This course example follows one designed binder as it is edited step by step. The target is the DUF7480 domain-containing protein from *Kosakonia*, and the binder is a small helical protein of 89 residues. Every structure and every outcome below is computed, not measured, so whether any of these designs really binds is unknown.

Target sequence: MMKNAFALLLPLLLAGCPMGDRINMRIAQSTVVNNQLCVSVDKPDAREKILAVSVWDYSTTHYVYEKSYATAPQLLEPGKCISGLEAFAFKEGNKYNVSVRTGLRSYEARFAVSKQGNRLVVSALKN

Starting design: PPFIFDDPELQRAELIRQLHELILFGSEGSIDYLLRNLFHYARRVGRSRRRRRRVRRVVRRIRRRYARRASRRTIRRLFRALMRFVAAL

Structure prediction before any mutation:
């Protein structure tokens, strides 16, 4: 059964975003820093600001985490780990899409999470 | 670019994600990519000509509705039916 919250948002959002996610989507990088998942963007536009970050879990087909920066937009700095993801516990064995949305576009990182002993390992998913 | 995973279950989950994004941020470009990926997914996992034809009809119906700027109520009904159809694949 579809999540009713998403169905209720449909009428408000069908006004259409002229930019569309397909033509304004770029790749974000996924790495591990200090045994934590790091998502970063190498080449943002100057003064590009983060408005939201969301985490999609491919195994459950649900968004499992979202953080809004709309009241205090954060600068998207080249190569810097996006703040706010440390609050989400990425599970070993799961696959995720992390979307970083700015006012200009979205940046998406798609990866699988595993462990090697106690060390977190991230592997980019193939297209 | 179209996003196609080799793993059928992963591709199905990605199609569902793209449907959620279409509902949130819809545009003509986004539905084109979703419909293309749905068609490719159906060809990979569908073993029946009947199921493949059914998927093709749904894809064509959605494109025609968008291209004709169908009413928002009609679009909502089609998107909900498509979500149920994709979830069942």

The starting design lays its first helix across a strand surface of the target. Binder Leu10, Ala13 and Glu14 meet target Tyr58, with Glu14 also hydrogen-bonded to it. Ile16 packs on target Trp56 and Thr61, His20 on Trp56, and Phe25 on Arg101. Binder Arg17 forms a salt bridge with target Glu108, while Glu21 pairs with target Arg22. Ahead of the helix, the loop residues Phe3 and Phe5 rest on target Arg110, Asn127, Tyr58 and Leu125. On helix 2, Tyr33 packs on target Arg22.

Each candidate changes the incumbent, the best design so far. Try to guess each outcome before reading on.

## Candidate 1: positions 14, 20 and 27

Three edits come together: glutamate 14 to proline, histidine 20 to phenylalanine, and serine 27 to tyrosine. Glu14 hydrogen-bonds to target Tyr58, His20 packs on target Trp56, and Ser27 has no steady target contact. The candidate comes out far behind in the prediction, and the starting design remains the incumbent. No trustworthy placement emerges for the new side chains. Proline fits poorly inside a helix, which may contribute, but the three edits cannot be separated.

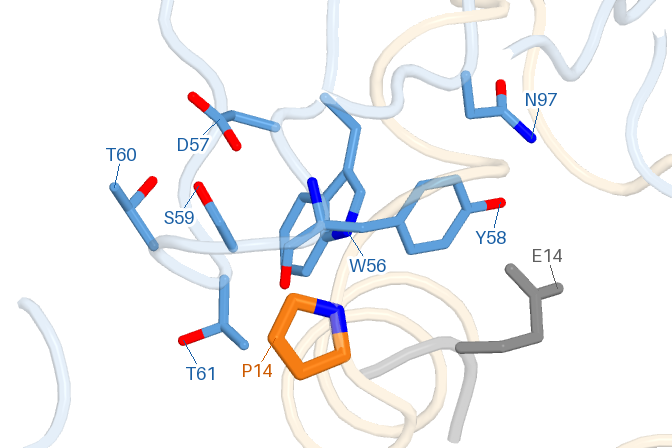
Glutamate 14 to proline, with the old side chain gray, the new one orange and target residues, including Trp56, Tyr58 and Asn97, blue. These views use one predicted model apiece and draw its polar contacts as dashes; a bond that most other predictions lack is treated as absent in the text.

## Candidate 2: position 30

The edit is serine 30 to arginine, on helix 2, where the serine has no steady contact with the target. Predicted affinity rises, and the arginine is carried forward. Arg30 only grazes target Ile23, the binder shifts, and Tyr33 loses its packing on target Arg22. These contacts do not explain the gain.

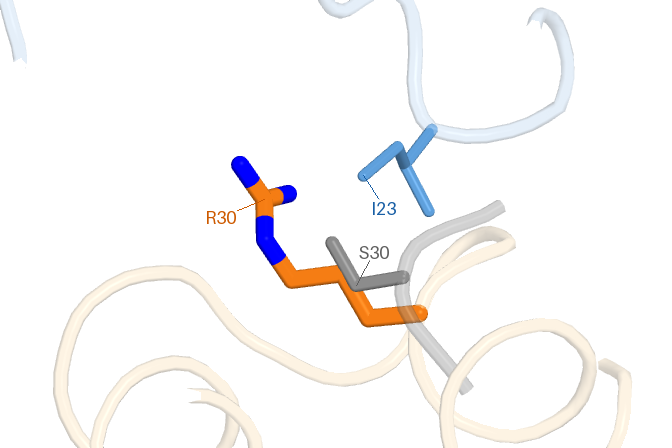
Serine 30 to arginine, with target Ile23 drawn.

## Candidate 3: position 27

Serine 27 to threonine is a small edit in the loop between helices 1 and 2, at a residue that does not steadily touch the target. It is predicted to strengthen binding, and it joins the incumbent. Thr27 makes no steady target contact either, so any benefit is probably indirect; the contacts do not show how it arises.

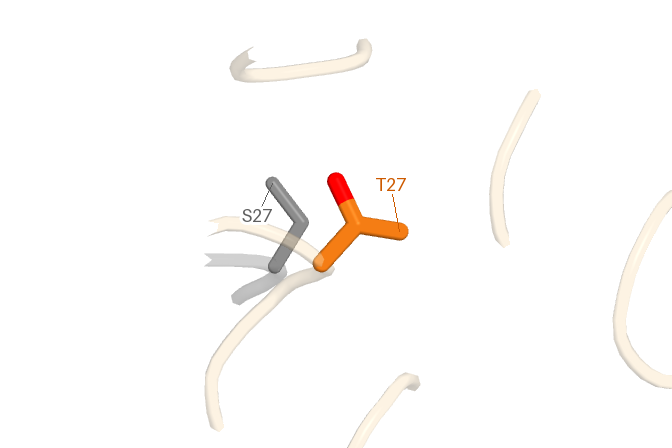
Serine 27 to threonine, with no target residue close enough to be drawn.

## Candidate 4: position 16

Here the edit is isoleucine 16 to leucine. On helix 1, Ile16 packs on target Trp56 and Thr61. The result is a large predicted loss, and the incumbent stands. Leu16 still packs on both residues, and binder Phe3 even gains packing on target Asn127. Since the two side chains are equal in size and equally greasy, the difference may lie in their shape, though the contacts do not show it.

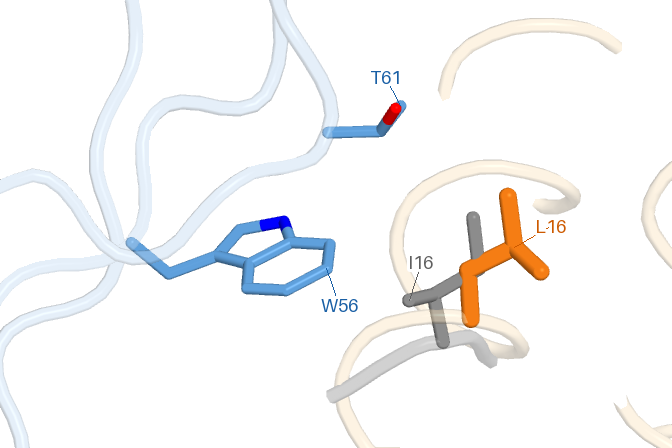
Isoleucine 16 to leucine, with target Trp56 and Thr61 drawn.

## Candidate 5: position 4

In the leading loop, isoleucine 4 to phenylalanine replaces a side chain that only brushes target Asn127. Predicted affinity is essentially unchanged, and the incumbent is kept. Phe4 makes the same slight contact, which agrees with the flat result.

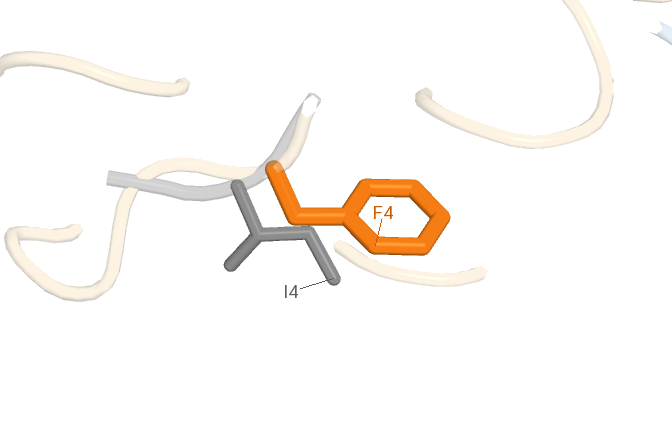
Isoleucine 4 to phenylalanine, with no target residue close enough to be drawn.

## Candidate 6: position 29

The edit is glycine 29 to glutamate, at a helix 2 position with no steady target contact. This candidate comes out behind in the prediction and is set aside. Glu29 lies near target Arg22, an opposite charge, but touches it only lightly. The attraction is apparently too weak here to pay for the change.

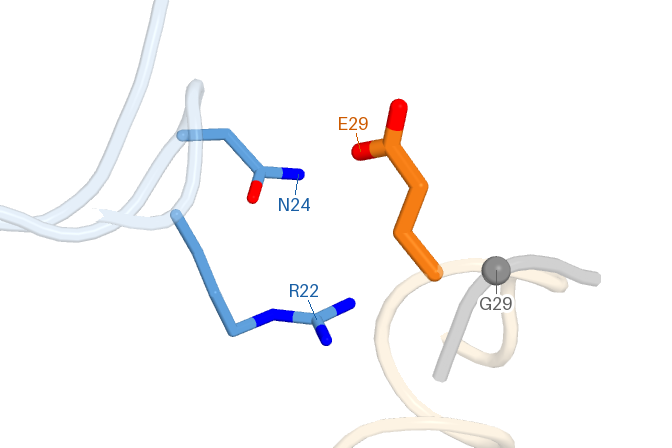
Glycine 29 to glutamate, with target Arg22 and Asn24 drawn.

## Candidate 7: positions 13, 14 and 17

Three helix 1 edits are combined: alanine 13 to arginine, glutamate 14 to valine, and arginine 17 to glycine. Ala13 packs on target Tyr58, and Glu14 hydrogen-bonds to that same tyrosine. Arg17 packs on target Trp56 and Asn97 and forms a salt bridge with Glu108. The set is predicted to weaken binding greatly, so the incumbent is unchanged. The new side chains have no reliable modelled placement. Glycine cannot replace the charge of Arg17, a plausible part of the loss, but no single edit can be blamed.

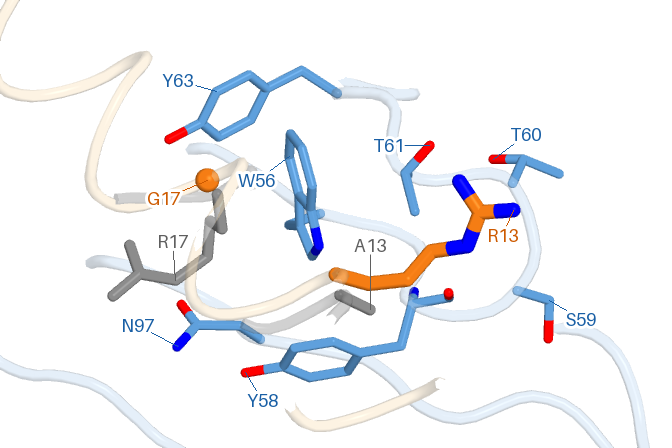
Arginine 17 to glycine and alanine 13 to arginine, with target residues including Trp56, Tyr58 and Asn97 drawn.

## Candidate 8: position 10

Leucine 10 to glutamine alters a helix 1 residue that packs on target Tyr58 and Lys95. Predicted affinity falls sharply, and leucine is retained. Gln10 reaches the same two residues, but the binder shifts. A polar side chain probably suits the face of Tyr58 less well than a greasy one.

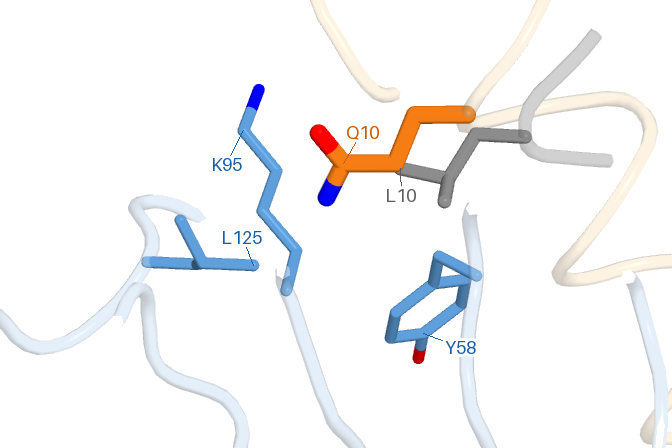
Leucine 10 to glutamine, with target Tyr58, Lys95 and Leu125 drawn.

## Candidate 9: position 33

The edit is tyrosine 33 to arginine. In the incumbent, this helix 2 tyrosine packs on target Arg22. The candidate falls behind in the prediction, and tyrosine stays. Arg33 gains a salt bridge with target Glu108 but sits close to Arg110, a like charge. That repulsion, with the lost packing on Arg22, may outweigh the new pairing.

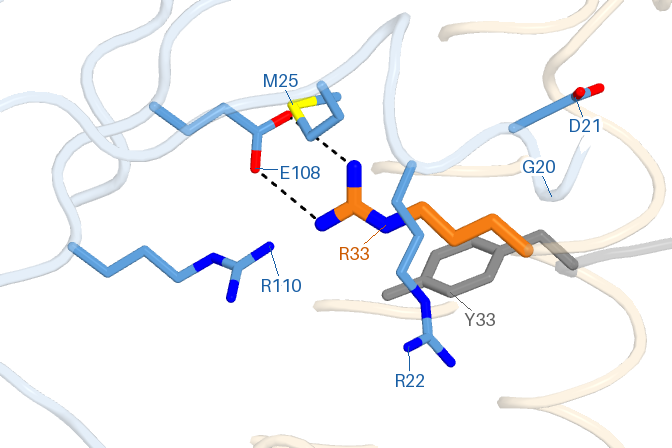
Tyrosine 33 to arginine, with target residues including Arg22, Glu108 and Arg110 drawn.

## Candidate 10: position 33 again

Now tyrosine 33 to tryptophan keeps an aromatic ring beside target Arg22 but makes it larger. A large predicted loss follows, and the incumbent is not replaced. Trp33 still packs on Arg22, yet the whole binder shifts. The extra bulk may be hard to accommodate.

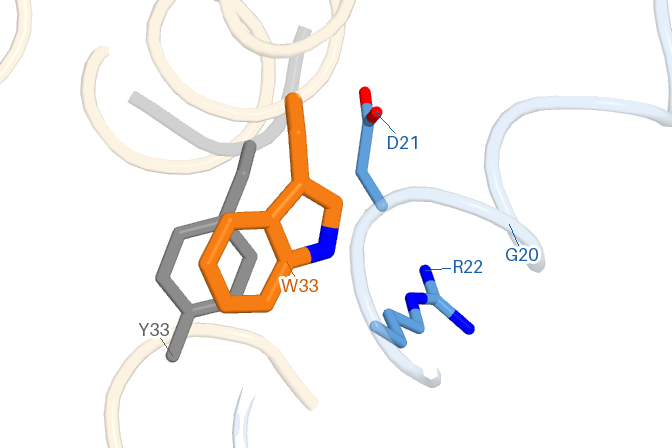
Tyrosine 33 to tryptophan, with target Gly20, Asp21 and Arg22 drawn.

## Candidate 11: positions 4, 29 and 63

This candidate combines isoleucine 4 to phenylalanine, glycine 29 to glutamate, and arginine 63 to tyrosine on helix 4. Ile4 merely brushes target Asn127; Gly29 and Arg63 have no steady target contact. The trio comes out ahead in the prediction and becomes the incumbent. The binder shifts: the backbone of Phe4 hydrogen-bonds to target Asn127, and Glu29 now packs on Arg22. Phe3 gains packing on target Lys126, while His20 and Glu21 gain contacts with target Tyr63. Binder Tyr63 does not steadily touch the target. The first two edits did not help alone, so the gain may depend on the combination or on the third, which is never tested by itself.

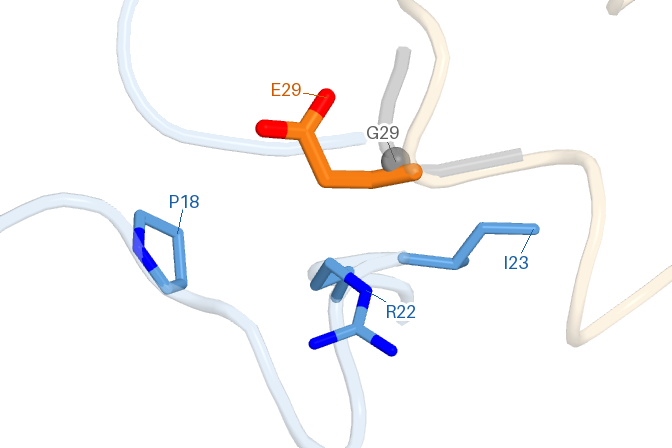
Glycine 29 to glutamate, with target Pro18, Arg22 and Ile23 drawn.

## Candidate 12: position 24

Leucine 24 to glutamate puts a charge on helix 1, where the leucine only skims target Tyr63. It is predicted to weaken binding severely, and the incumbent holds. Glu24 has no steady target contact. Elsewhere, Phe5 gains packing on target Arg110, but Phe3 loses Lys126 and binder Arg72 loses both its packing on Tyr63 and its salt bridge with Glu66. A charge seems poorly suited to a spot that held a greasy side chain.

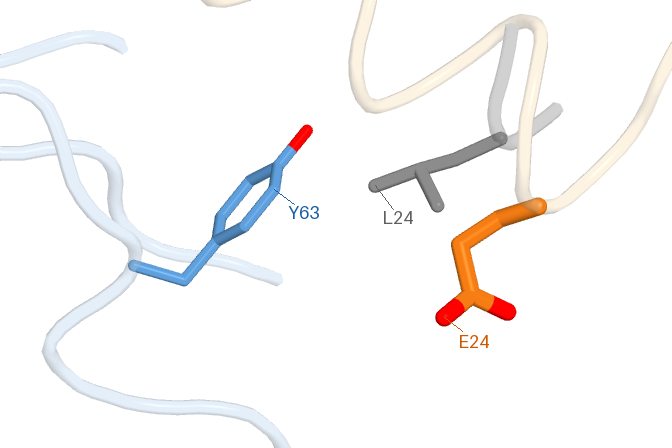
Leucine 24 to glutamate, with target Tyr63 drawn.

## Candidate 13: position 16 again

The edit is isoleucine 16 to proline, at the residue packed on target Trp56 and Thr61. Predicted affinity drops steeply, and isoleucine remains. Pro16 keeps Trp56 but loses Thr61, and the pose moves. Phe5 gains target Arg110 and the backbone of Asp6 bonds to that of Asn127, while Phe3 loses Lys126 and Phe4 its backbone hydrogen bond. Proline probably disturbs the helix.

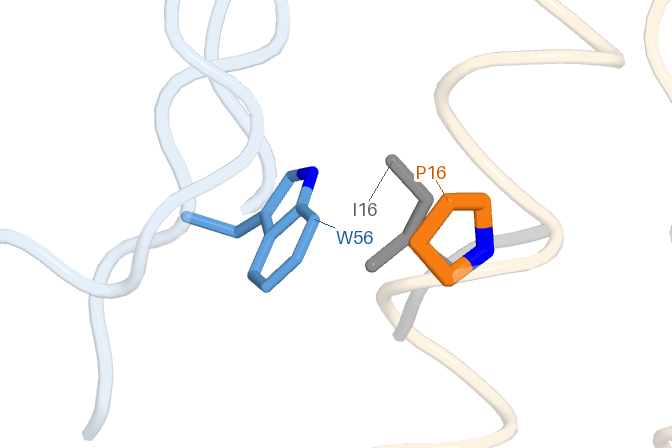
Isoleucine 16 to proline, with target Trp56 drawn.

## Candidate 14: position 4 again

Phenylalanine 4 to methionine removes an aromatic ring from the loop residue whose backbone hydrogen-bonds to target Asn127. The candidate lands far behind in the prediction, leaving the incumbent in place. Met4 only grazes Asn127, and the pose shifts. Phe5 gains Arg110, but Phe3 loses Lys126, and His20 and Glu21 lose target Tyr63. The flexible methionine may hold the loop less firmly.

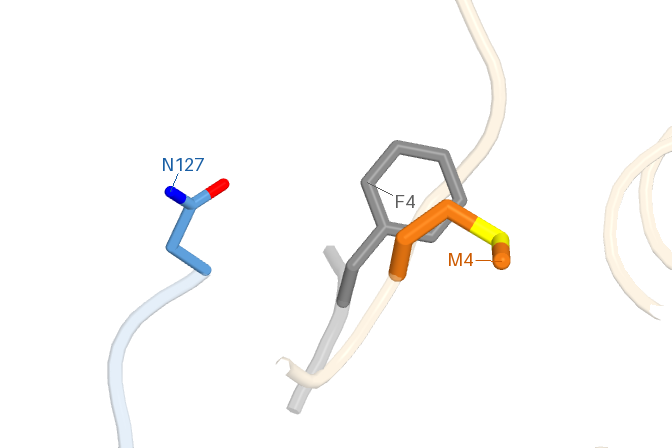
Phenylalanine 4 to methionine, with target Asn127 drawn.

## Candidate 15: positions 25, 29 and 32

Three edits arrive together: phenylalanine 25 to glutamine, glutamate 29 to isoleucine, and aspartate 32 to glutamine. Phe25 packs on target Arg101, Glu29 on target Arg22, and Asp32 has no steady target contact. The outcome is a large predicted loss, and none is adopted. Gln25 barely reaches Arg101, Ile29 packs on Arg22 and Ile23, and Gln32 skims Leu13 and Met19. The shifted pose also costs Phe4 its backbone hydrogen bond. Losing negative charge near Arg22 may hurt, but the edits are not isolated.

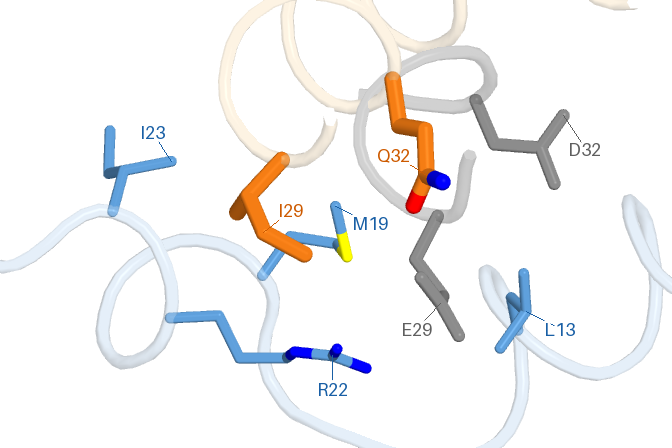
Glutamate 29 to isoleucine and aspartate 32 to glutamine, with target Leu13, Met19, Arg22 and Ile23 drawn.

## Candidate 16: position 76

Arginine 76 to serine shortens a helix 5 side chain that packs on and hydrogen-bonds to target His62. Binding is predicted to weaken greatly, and arginine is kept. Ser76 has no steady target contact, and Arg72 also loses its packing on target Tyr63. The likely reason is size: serine is too short to replace arginine's reach.

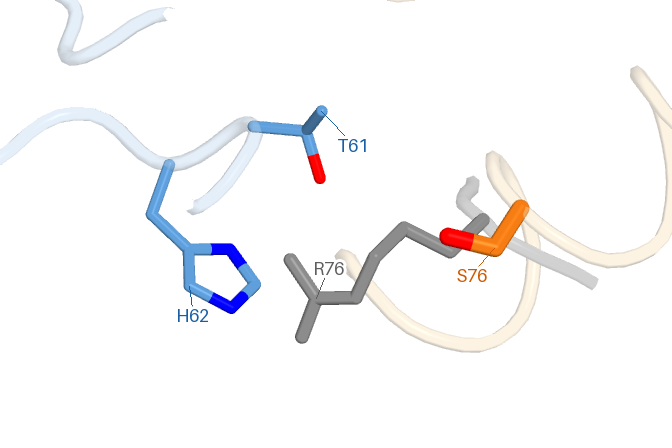
Arginine 76 to serine, with target Thr61 and His62 drawn.

## Candidate 17: position 29 again

Glutamate 29 to asparagine removes the charge facing target Arg22. This candidate, too, comes out far behind in the prediction, and glutamate stays. The Asn29 side chain hydrogen-bonds to the backbone of Arg22 and still packs there. Phe3, however, trades Lys126 for target Met25 and Ile27, and Phe4 loses its backbone hydrogen bond. The missing negative charge is a plausible cause.

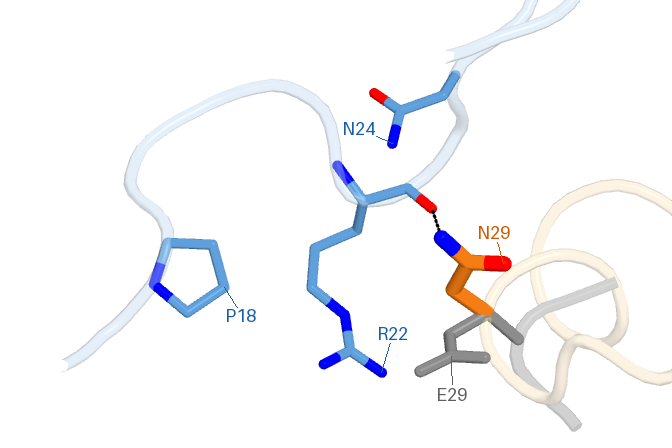
Glutamate 29 to asparagine, with target Pro18, Arg22 and Asn24 drawn.

## The final design

The overall best is candidate 11, which carries phenylalanine 4, threonine 27, arginine 30, glutamate 29 and tyrosine 63. It is predicted to bind far better than the starting design.

Final design: PPFFFDDPELQRAELIRQLHELILFGTEERIDYLLRNLFHYARRVGRSRRRRRRVRRVVRRIYRRYARRASRRTIRRLFRALMRFVAAL

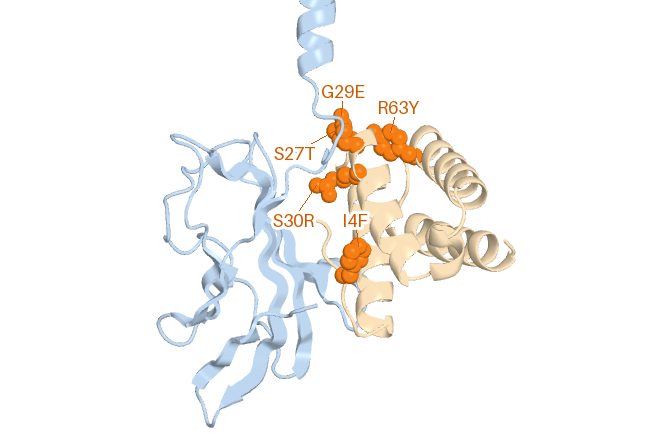
The whole final complex, with the target pale blue, the binder pale orange and the side chains that differ from the start shown as orange spheres.

## What this target wants from a binder

The predictions favor a greasy, well-shaped helix 1 against target Tyr58, Trp56 and Thr61: leucine at 10 and isoleucine at 16, where even leucine does poorly. Leucine 24 is also worth keeping, though its direct contact is slight. Alanine 13, glutamate 14 and arginine 17 make sensible contacts, but were changed only in groups, so their separate worth is unproven.

Around the target's arginines, charge needs care. Glutamate 29 is favored beside Arg22 in the final setting, though not when first tried alone. Tyrosine 33 is preferred to both arginine and tryptophan. Arginine 76 should keep its reach to His62. In the leading loop, phenylalanine 4 is preferred to methionine once the final pose is in place, but made no difference earlier.

Avoid proline within helix 1, polar or charged replacements at its greasy positions, and shortened side chains where reach matters. Finally, arginine 30 and threonine 27 are favored despite little or no direct contact, a reminder that contacts alone do not explain every predicted gain.